The target is nicotinamidase from Enterobacteriaceae: MTVYSAFFDNGRRQKTTLDDWLRDHEIDELIIMGLATDYCVKFTVLDALQLGYKVNVITDGCRGVNIQPQDSAHAFMEMSAAGATLYTLADWEETQE

The starting design is an 88-residue minibinder: QNYGPVFIEKRKKGLSVAALKNVDDVELSLNKKGELVLRVEFDGKSYEFVLGKTSLSEKEANEISKIMRRALKKPTSKKYDLILHQEV

The predicted pose of the binder on its target:
């Protein structure tokens, strides 16, 4: 299966322009959410961590395909194990006070 | 395409990537074709980007839209980007 991330075309392992854009805007910390948790969201988070970003994931804002019932949970565990910080929206908002 | 504080790139296989910096508002919705649409406000103007086909219901898109809007509320001393992805 060819999988894509925001940062690399994982099928071709080619860098997209996103990293350059973020660096040009002096961004080093990301807040990530979207679809699908168990596919491009997971791979984007892992790539961002490899590129040296601090990564926060808003789990309430992610939705999984879930071919298997546990796929989203496993994806979140992989993201956390790789160094991402996972938040519910409520917990995220509490850190911004 | 780059529009100041917004980066949006639509890729092959229906992946859309949006990175947002210092925007005034965001909204996620479905159009009449059942496609996910991201609306962004910045610098007093509104921009719409069709992200593509989605399995989300209108209710689910609205729920995520509210979450995105709340998550983008930033303290004045710190700024973050939002990256929105869609896989179809």
């Amino acid at each position: 299966m060819t999988v894509y991330s925001a940062f690399f075309d994982n099928g071709r392992r080619q860098k997209t322009t996103l990293d350059d854009w973020l660096r040009d805007h002096e961004i080093d910390e990301l807040i990530i959410m979207g679809l699908a948790t168990d596919y491009c969201v997971k791979f984007t988070v892992l790539d961002a961590l490899q590129l040296g970003y601090k990564v926060n994931v808003i789990t309430d804002g992610c939705r999984g395909v879930n071919i298997q019932p546990q796929d989203s949970a496993h994806a979140f565990m992989e993201m956390s194990a790789a160094g991402a910080t996972l938040y519910t929206l409520a917990d995220w908002e509490e850190t911004q006070e | 395409q780059n529009y100041g504080p917004v980066f949006i790139e639509k890729r092959k296989k229906g992946l859309s990537v949006a990175a947002l910096k210092n925007v005034d508002d965001v909204e996620l919705s479905l159009n009449k074709k059942g496609e996910l649409v991201l609306r962004v406000e910045f610098d007093g103007k509104s921009y719409e980007f069709v992200l593509g086909k989605t399995s989300l219901s209108e209710k689910e898109a609205n729920e995520i839209s509210k979450i995105m809007r709340r998550a983008l509320k930033k303290p004045t001393s710190k700024k973050y980007d939002l990256i929105l992805h869609q896989e179809v």

The site centers on a target strand running from Glu29 to Leu35, which pairs with a strand near the binder's C-terminus. On one side, target Tyr4, Leu18 and Trp21 face the binder's sheet and loops. On the other, target Arg63, Leu89 and Trp92 meet its helix. However plausible they look, all structures and binding effects here are computed rather than measured.

For the binder carrying p.Phe7Ile, predicted association with the target is on par with the starting design. Binder Phe7, in the second strand, rests against target Leu18 and Trp21. Isoleucine keeps only the Trp21 contact, which suggests that reaching Leu18 from here matters little.

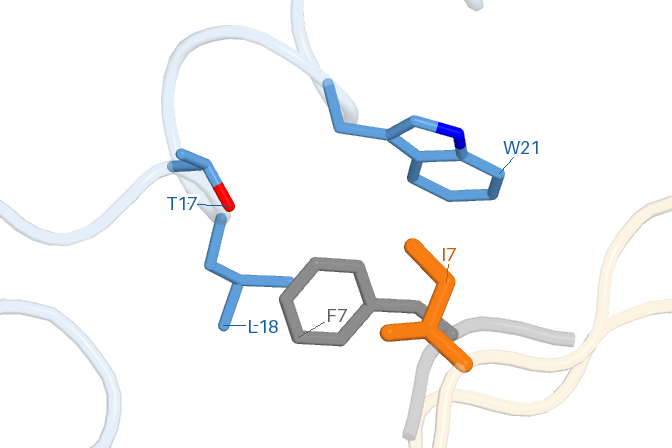
Binder edit p.Phe7Ile is shown with the old side chain in gray, the new in orange, and target Thr17, Leu18 and Trp21 in blue. Here and below, any dashes link polar atoms that lie close in one sampled model; the text follows the consensus of the predictions, so the two can differ.

The combination p.Arg11Gln/p.Ala19Gly/p.Lys21Ile is predicted to render the binder far less potent than the start. Originally, binder Arg11 hydrogen-bonds to target Thr16 and the backbone of Ser5 and Ala6. Binder Ala19 touches target Trp21, and binder Lys21 bonds to the backbone of target His25. The candidate cannot be placed reliably on the target, so lost hydrogen bonds are only a possible cause, and no single edit can be blamed.

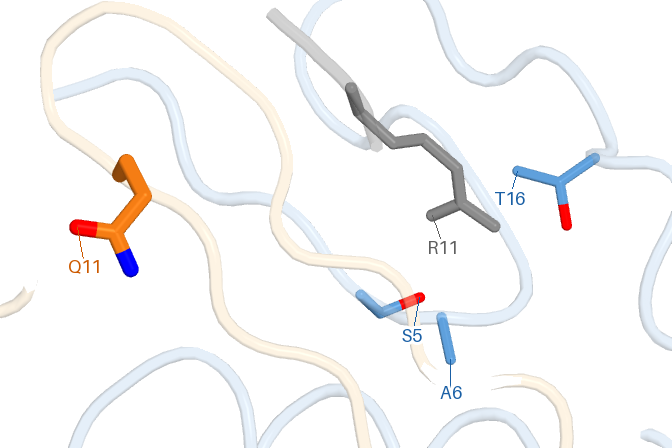
The p.Arg11Gln edit is laid onto the earlier design's pose beside target Ser5, Ala6 and Thr16.

In silico, the p.Gln86Asp variant's affinity matches that of the start. At this end of the binder's pairing strand, either residue makes a backbone hydrogen bond with target Leu35, an interaction that needs no particular side chain. Aspartate also touches target Cys40, without evident benefit.

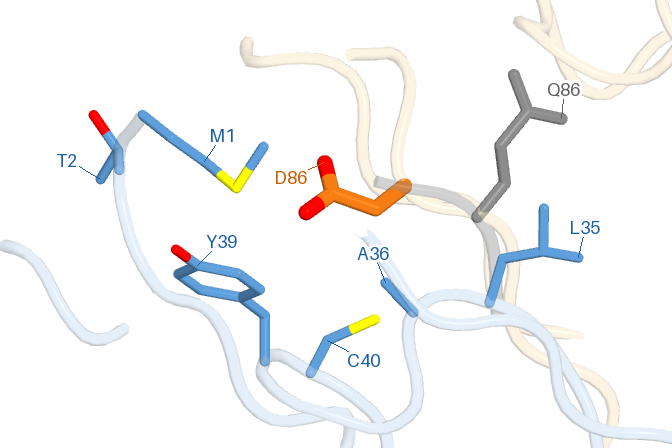
The p.Gln86Asp edit appears with target Leu35, Tyr39 and Cys40.

Following p.Glu87Val, the modelled complex shows essentially unchanged binding. Binder Glu87, just past the pairing strand, shares a backbone hydrogen bond with target Leu35, whereas valine only grazes that residue. This bond seems dispensable.

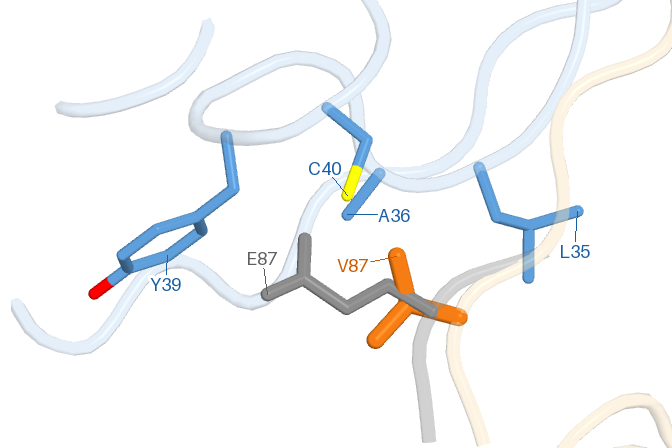
Target Leu35, Ala36, Tyr39 and Cys40 are drawn around p.Glu87Val.

With p.Asp81Arg, computed association is about as favorable as for the start. Binder Asp81, in the pairing strand, touches target Ile27 and bonds backbone to backbone with target Ile31. Arginine hardly reaches Ile31, and the contacts do not explain why that costs so little.

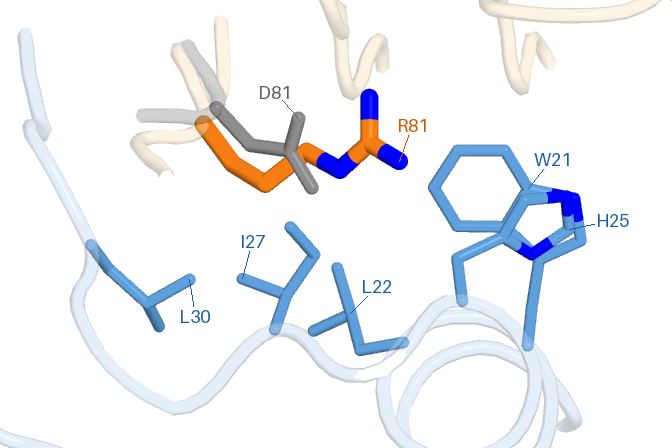
The p.Asp81Arg edit is seen with target Trp21, Ile27 and Leu30.

The edit p.Glu9Phe is expected to make the binder far less potent than the start. Binder Glu9, in the second strand, only brushes target Thr16 and Thr17, yet with phenylalanine no dependable binding arrangement emerges. Such faint contacts do not account for so large a drop.

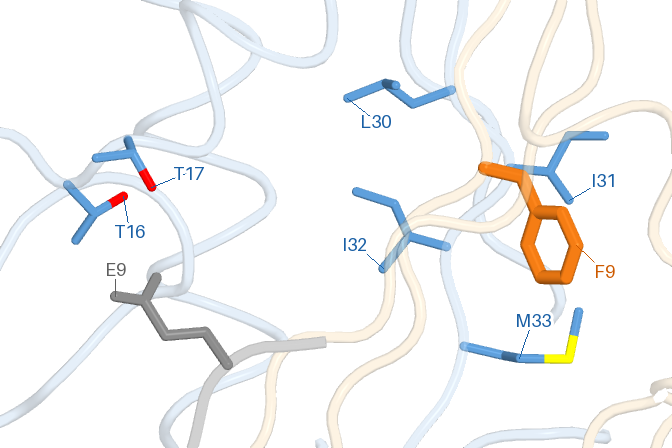
The p.Glu9Phe variant is overlaid on the earlier design's pose, with target Thr16 and Thr17 among the residues drawn.

The p.Phe7Met variant's computed affinity is level with the start. Methionine preserves the packing against target Leu18 and Trp21. Together with the isoleucine result, this suggests that a hydrophobic side chain can serve here without being aromatic.

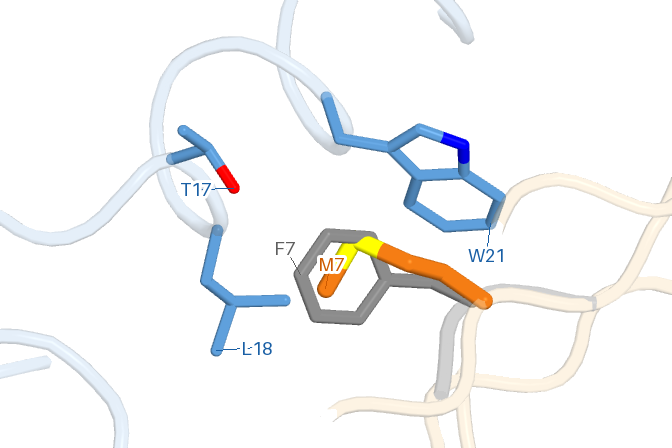
Target Thr17, Leu18 and Trp21 accompany p.Phe7Met.

After p.Ile67Leu, the complex shows impaired predicted binding, so the start remains the best design so far. Binder Ile67 reaches from the helix to target Asp60, Gly61 and Leu89. Leucine loses Gly61, and the hydrogen bond from binder Ala71's backbone to target Trp92 also disappears. The two side chains are the same size, so the position of the branch probably matters.

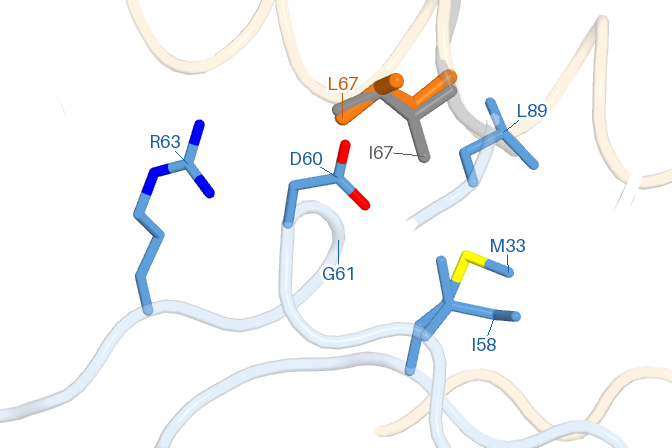
The p.Ile67Leu edit is shown among target Asp60, Gly61, Arg63 and Leu89.

For the binder carrying p.Asp81Leu, predicted association is favored over the start. Leucine trades aspartate's contact with target Ile27 and backbone bond with Ile31 for packing against target Ile31 and Met33. Binder Ile67 also reaches Met33, while binder Lys78 and Tyr80 gain backbone bonds with target Glu29. This nonpolar surface plausibly suits leucine better than charged aspartate or arginine. The edit is carried forward.

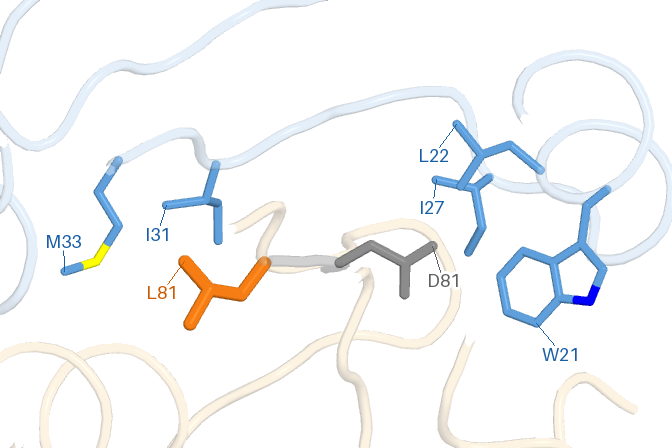
The p.Asp81Leu edit appears beside target Ile27, Ile31 and Met33.

Adding p.Glu9Lys is predicted to leave the binder less potent than the best design so far. In that Leu81 design, binder Glu9 hydrogen-bonds to target Thr17, while lysine finds no lasting partner. Both replacements tried here fare worse, so glutamate's charge or its ability to accept a hydrogen bond may matter.

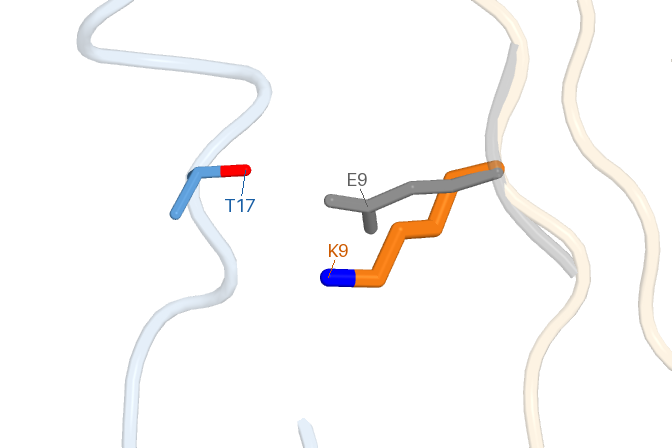
The p.Glu9Lys edit is drawn with target Thr17.

In silico, the p.Lys79Arg variant's affinity is on par with the best design so far. From the start of the pairing strand, both side chains lie against target Glu29, Ile31 and Trp92. Arginine adds a salt bridge to Glu29 and a hydrogen bond to target Gln96, perhaps offset by the cost of shedding water.

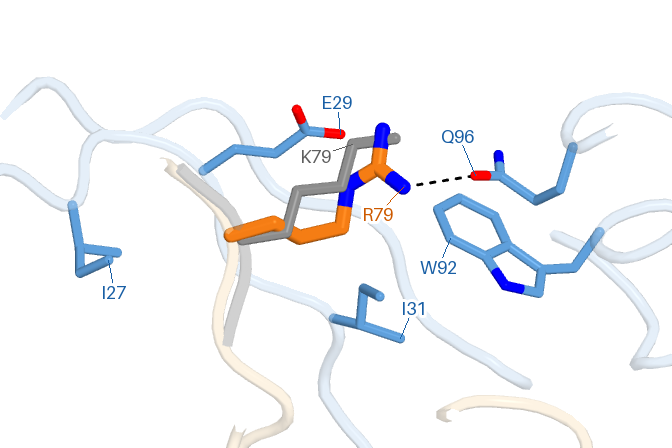
Target Glu29, Ile31, Trp92 and Gln96 surround p.Lys79Arg.

Following p.Lys12Gln, modelled binding stays about the same, and the Leu81 design stands. Binder Lys12 sits in a loop and just skims target Asn10. Glutamine makes no persistent contact, but there seems little to lose.

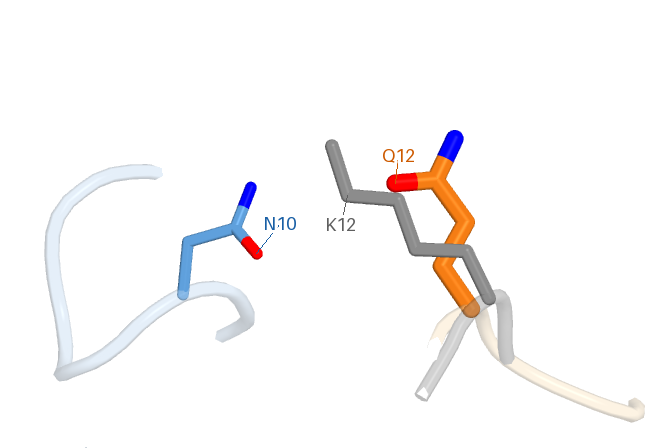
The p.Lys12Gln edit is pictured with target Asn10.

For the candidate carrying p.Asn2Leu/p.Ala19Phe/p.Lys79Glu, predicted association is disfavored relative to the best design so far. Binder Leu2 grazes target Trp21, where asparagine has no stable contact. Binder Phe19 extends alanine's light touch on Trp21 into packing with target Trp21, Leu22 and Ile27. Binder Glu79, however, leaves target Glu29, Ile31 and Trp92 for Ile27, and binder Lys78 loses its backbone bond to Glu29. Repulsion between the two glutamates is plausible, though the edits are not tested separately.

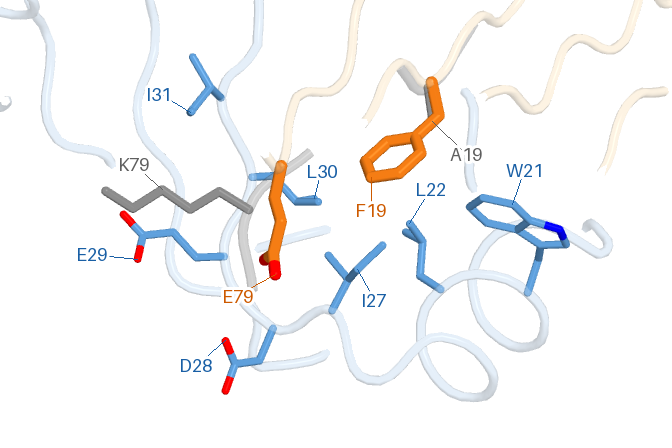
The edits p.Lys79Glu and p.Ala19Phe are shown with target Trp21, Leu22, Ile27, Glu29 and Ile31.

The edit p.Lys13Ser is predicted to render the binder more potent than the best design so far. This loop position touches target Tyr4 with either side chain, while binder Pro5 gains contacts with target Trp21 and His25. A smaller residue may let the binder settle differently, but the local contacts do not explain the gain. Ser13 is carried forward with Leu81.

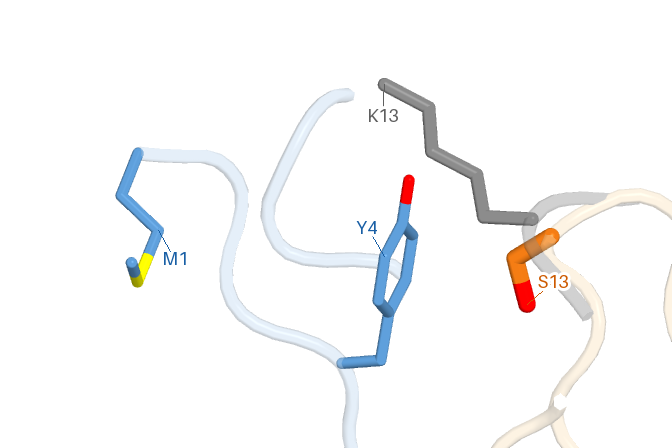
The p.Lys13Ser edit appears with target Met1 and Tyr4.

Computed affinity for p.Leu56Asp/p.Arg70Lys/p.Leu84Ser declines sharply relative to the best design so far. Binder loop residue 56 keeps its contact with target Leu35 but loses target Arg63. In the binder's helix, Lys70 still touches target Leu89 and Glu93 but lacks arginine's salt bridge to the latter. Binder Ser84 retains the backbone bonds to target Met33 and Leu35, yet gives up leucine's packing against target Cys40, Val41 and Thr44. Uncovering that largely nonpolar patch is probably costly, although any of the three edits could contribute.

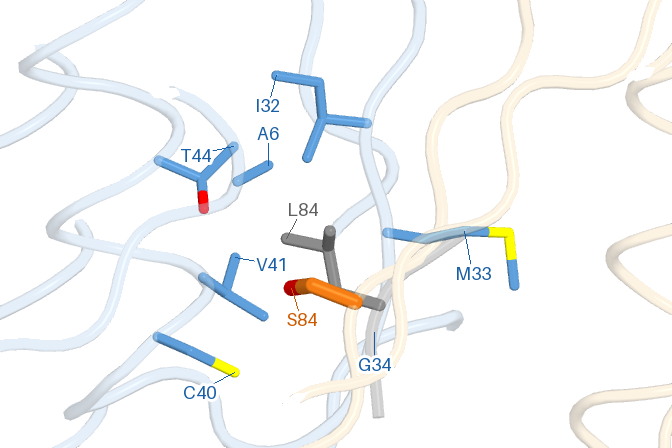
The p.Leu84Ser edit is drawn with target Met33, Cys40, Val41 and Thr44.

Following p.Ala71Ile/p.Pro75Leu/p.Ile83Phe, the complex shows improved predicted binding over the best design so far. On the binder's helix, Ala71 scarcely reaches target Leu89 and Trp92, whereas isoleucine nestles against both, plus target Ile31 and Ile58. In the following loop, binder Leu75 meets Trp92, where proline has no regular partner. Binder Phe83 turns a glancing contact with target Met33 into packing along Met33, Gly34 and Leu35. Fuller coverage of nonpolar surface likely helps, with the credit belonging to the set, and all three edits are kept.

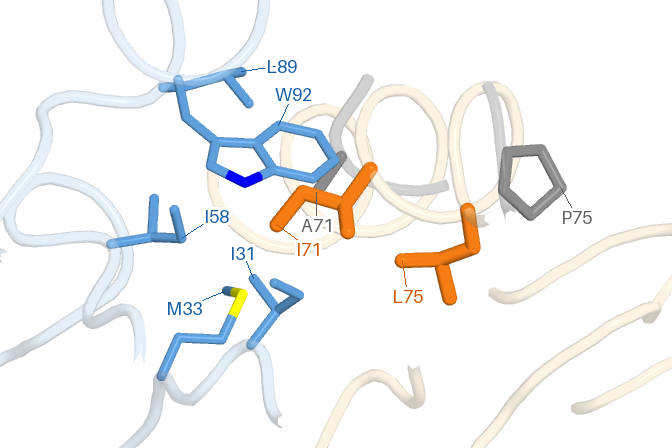
The edits p.Ala71Ile and p.Pro75Leu are shown with target Ile31, Ile58, Leu89 and Trp92.

The best design overall carries p.Lys13Ser/p.Ala71Ile/p.Pro75Leu/p.Asp81Leu/p.Ile83Phe. Its interface is confidently modelled, and it is predicted to bind far better than the start: QNYGPVFIEKRKSGLSVAALKNVDDVELSLNKKGELVLRVEFDGKSYEFVLGKTSLSEKEANEISKIMRRILKKLTSKKYLLFLHQEV

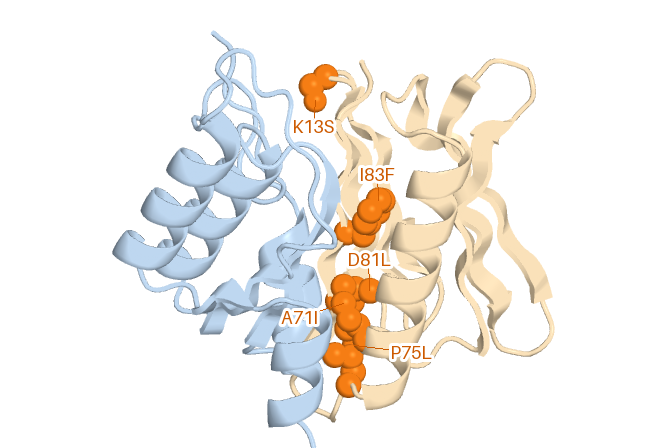
The whole final complex shows the target in pale blue and the binder in pale orange, with side chains that differ from the start as orange spheres.

The predictions favor a binder that pairs its backbone with the target strand from Glu29 to Leu35 and covers the surrounding surface with hydrophobic side chains. Binder Tyr80, Leu81, Leu82, Phe83 and Leu84 do this along the strand. Binder Ile67, Ile71 and Leu75 extend the coverage toward target Leu89 and Trp92, while binder position 7 accepts phenylalanine, methionine or isoleucine against target Trp21.

Around that core, the favored binder has a small serine at position 13 and keeps Glu9, Arg11 for hydrogen bonds to the target backbone, and Arg70 for its salt bridge to target Glu93. Extra polar contacts from binder position 79 bring no predicted gain, nor do the edits tried at 12, 86 and 87. The predictions argue against leucine at binder position 67 and phenylalanine or lysine at 9. More tentatively, because the evidence comes from combined edits, they also disfavor removing the binder's Arg11 or Arg70, placing an acid beside target Glu29, or making binder Leu56 or Leu84 polar.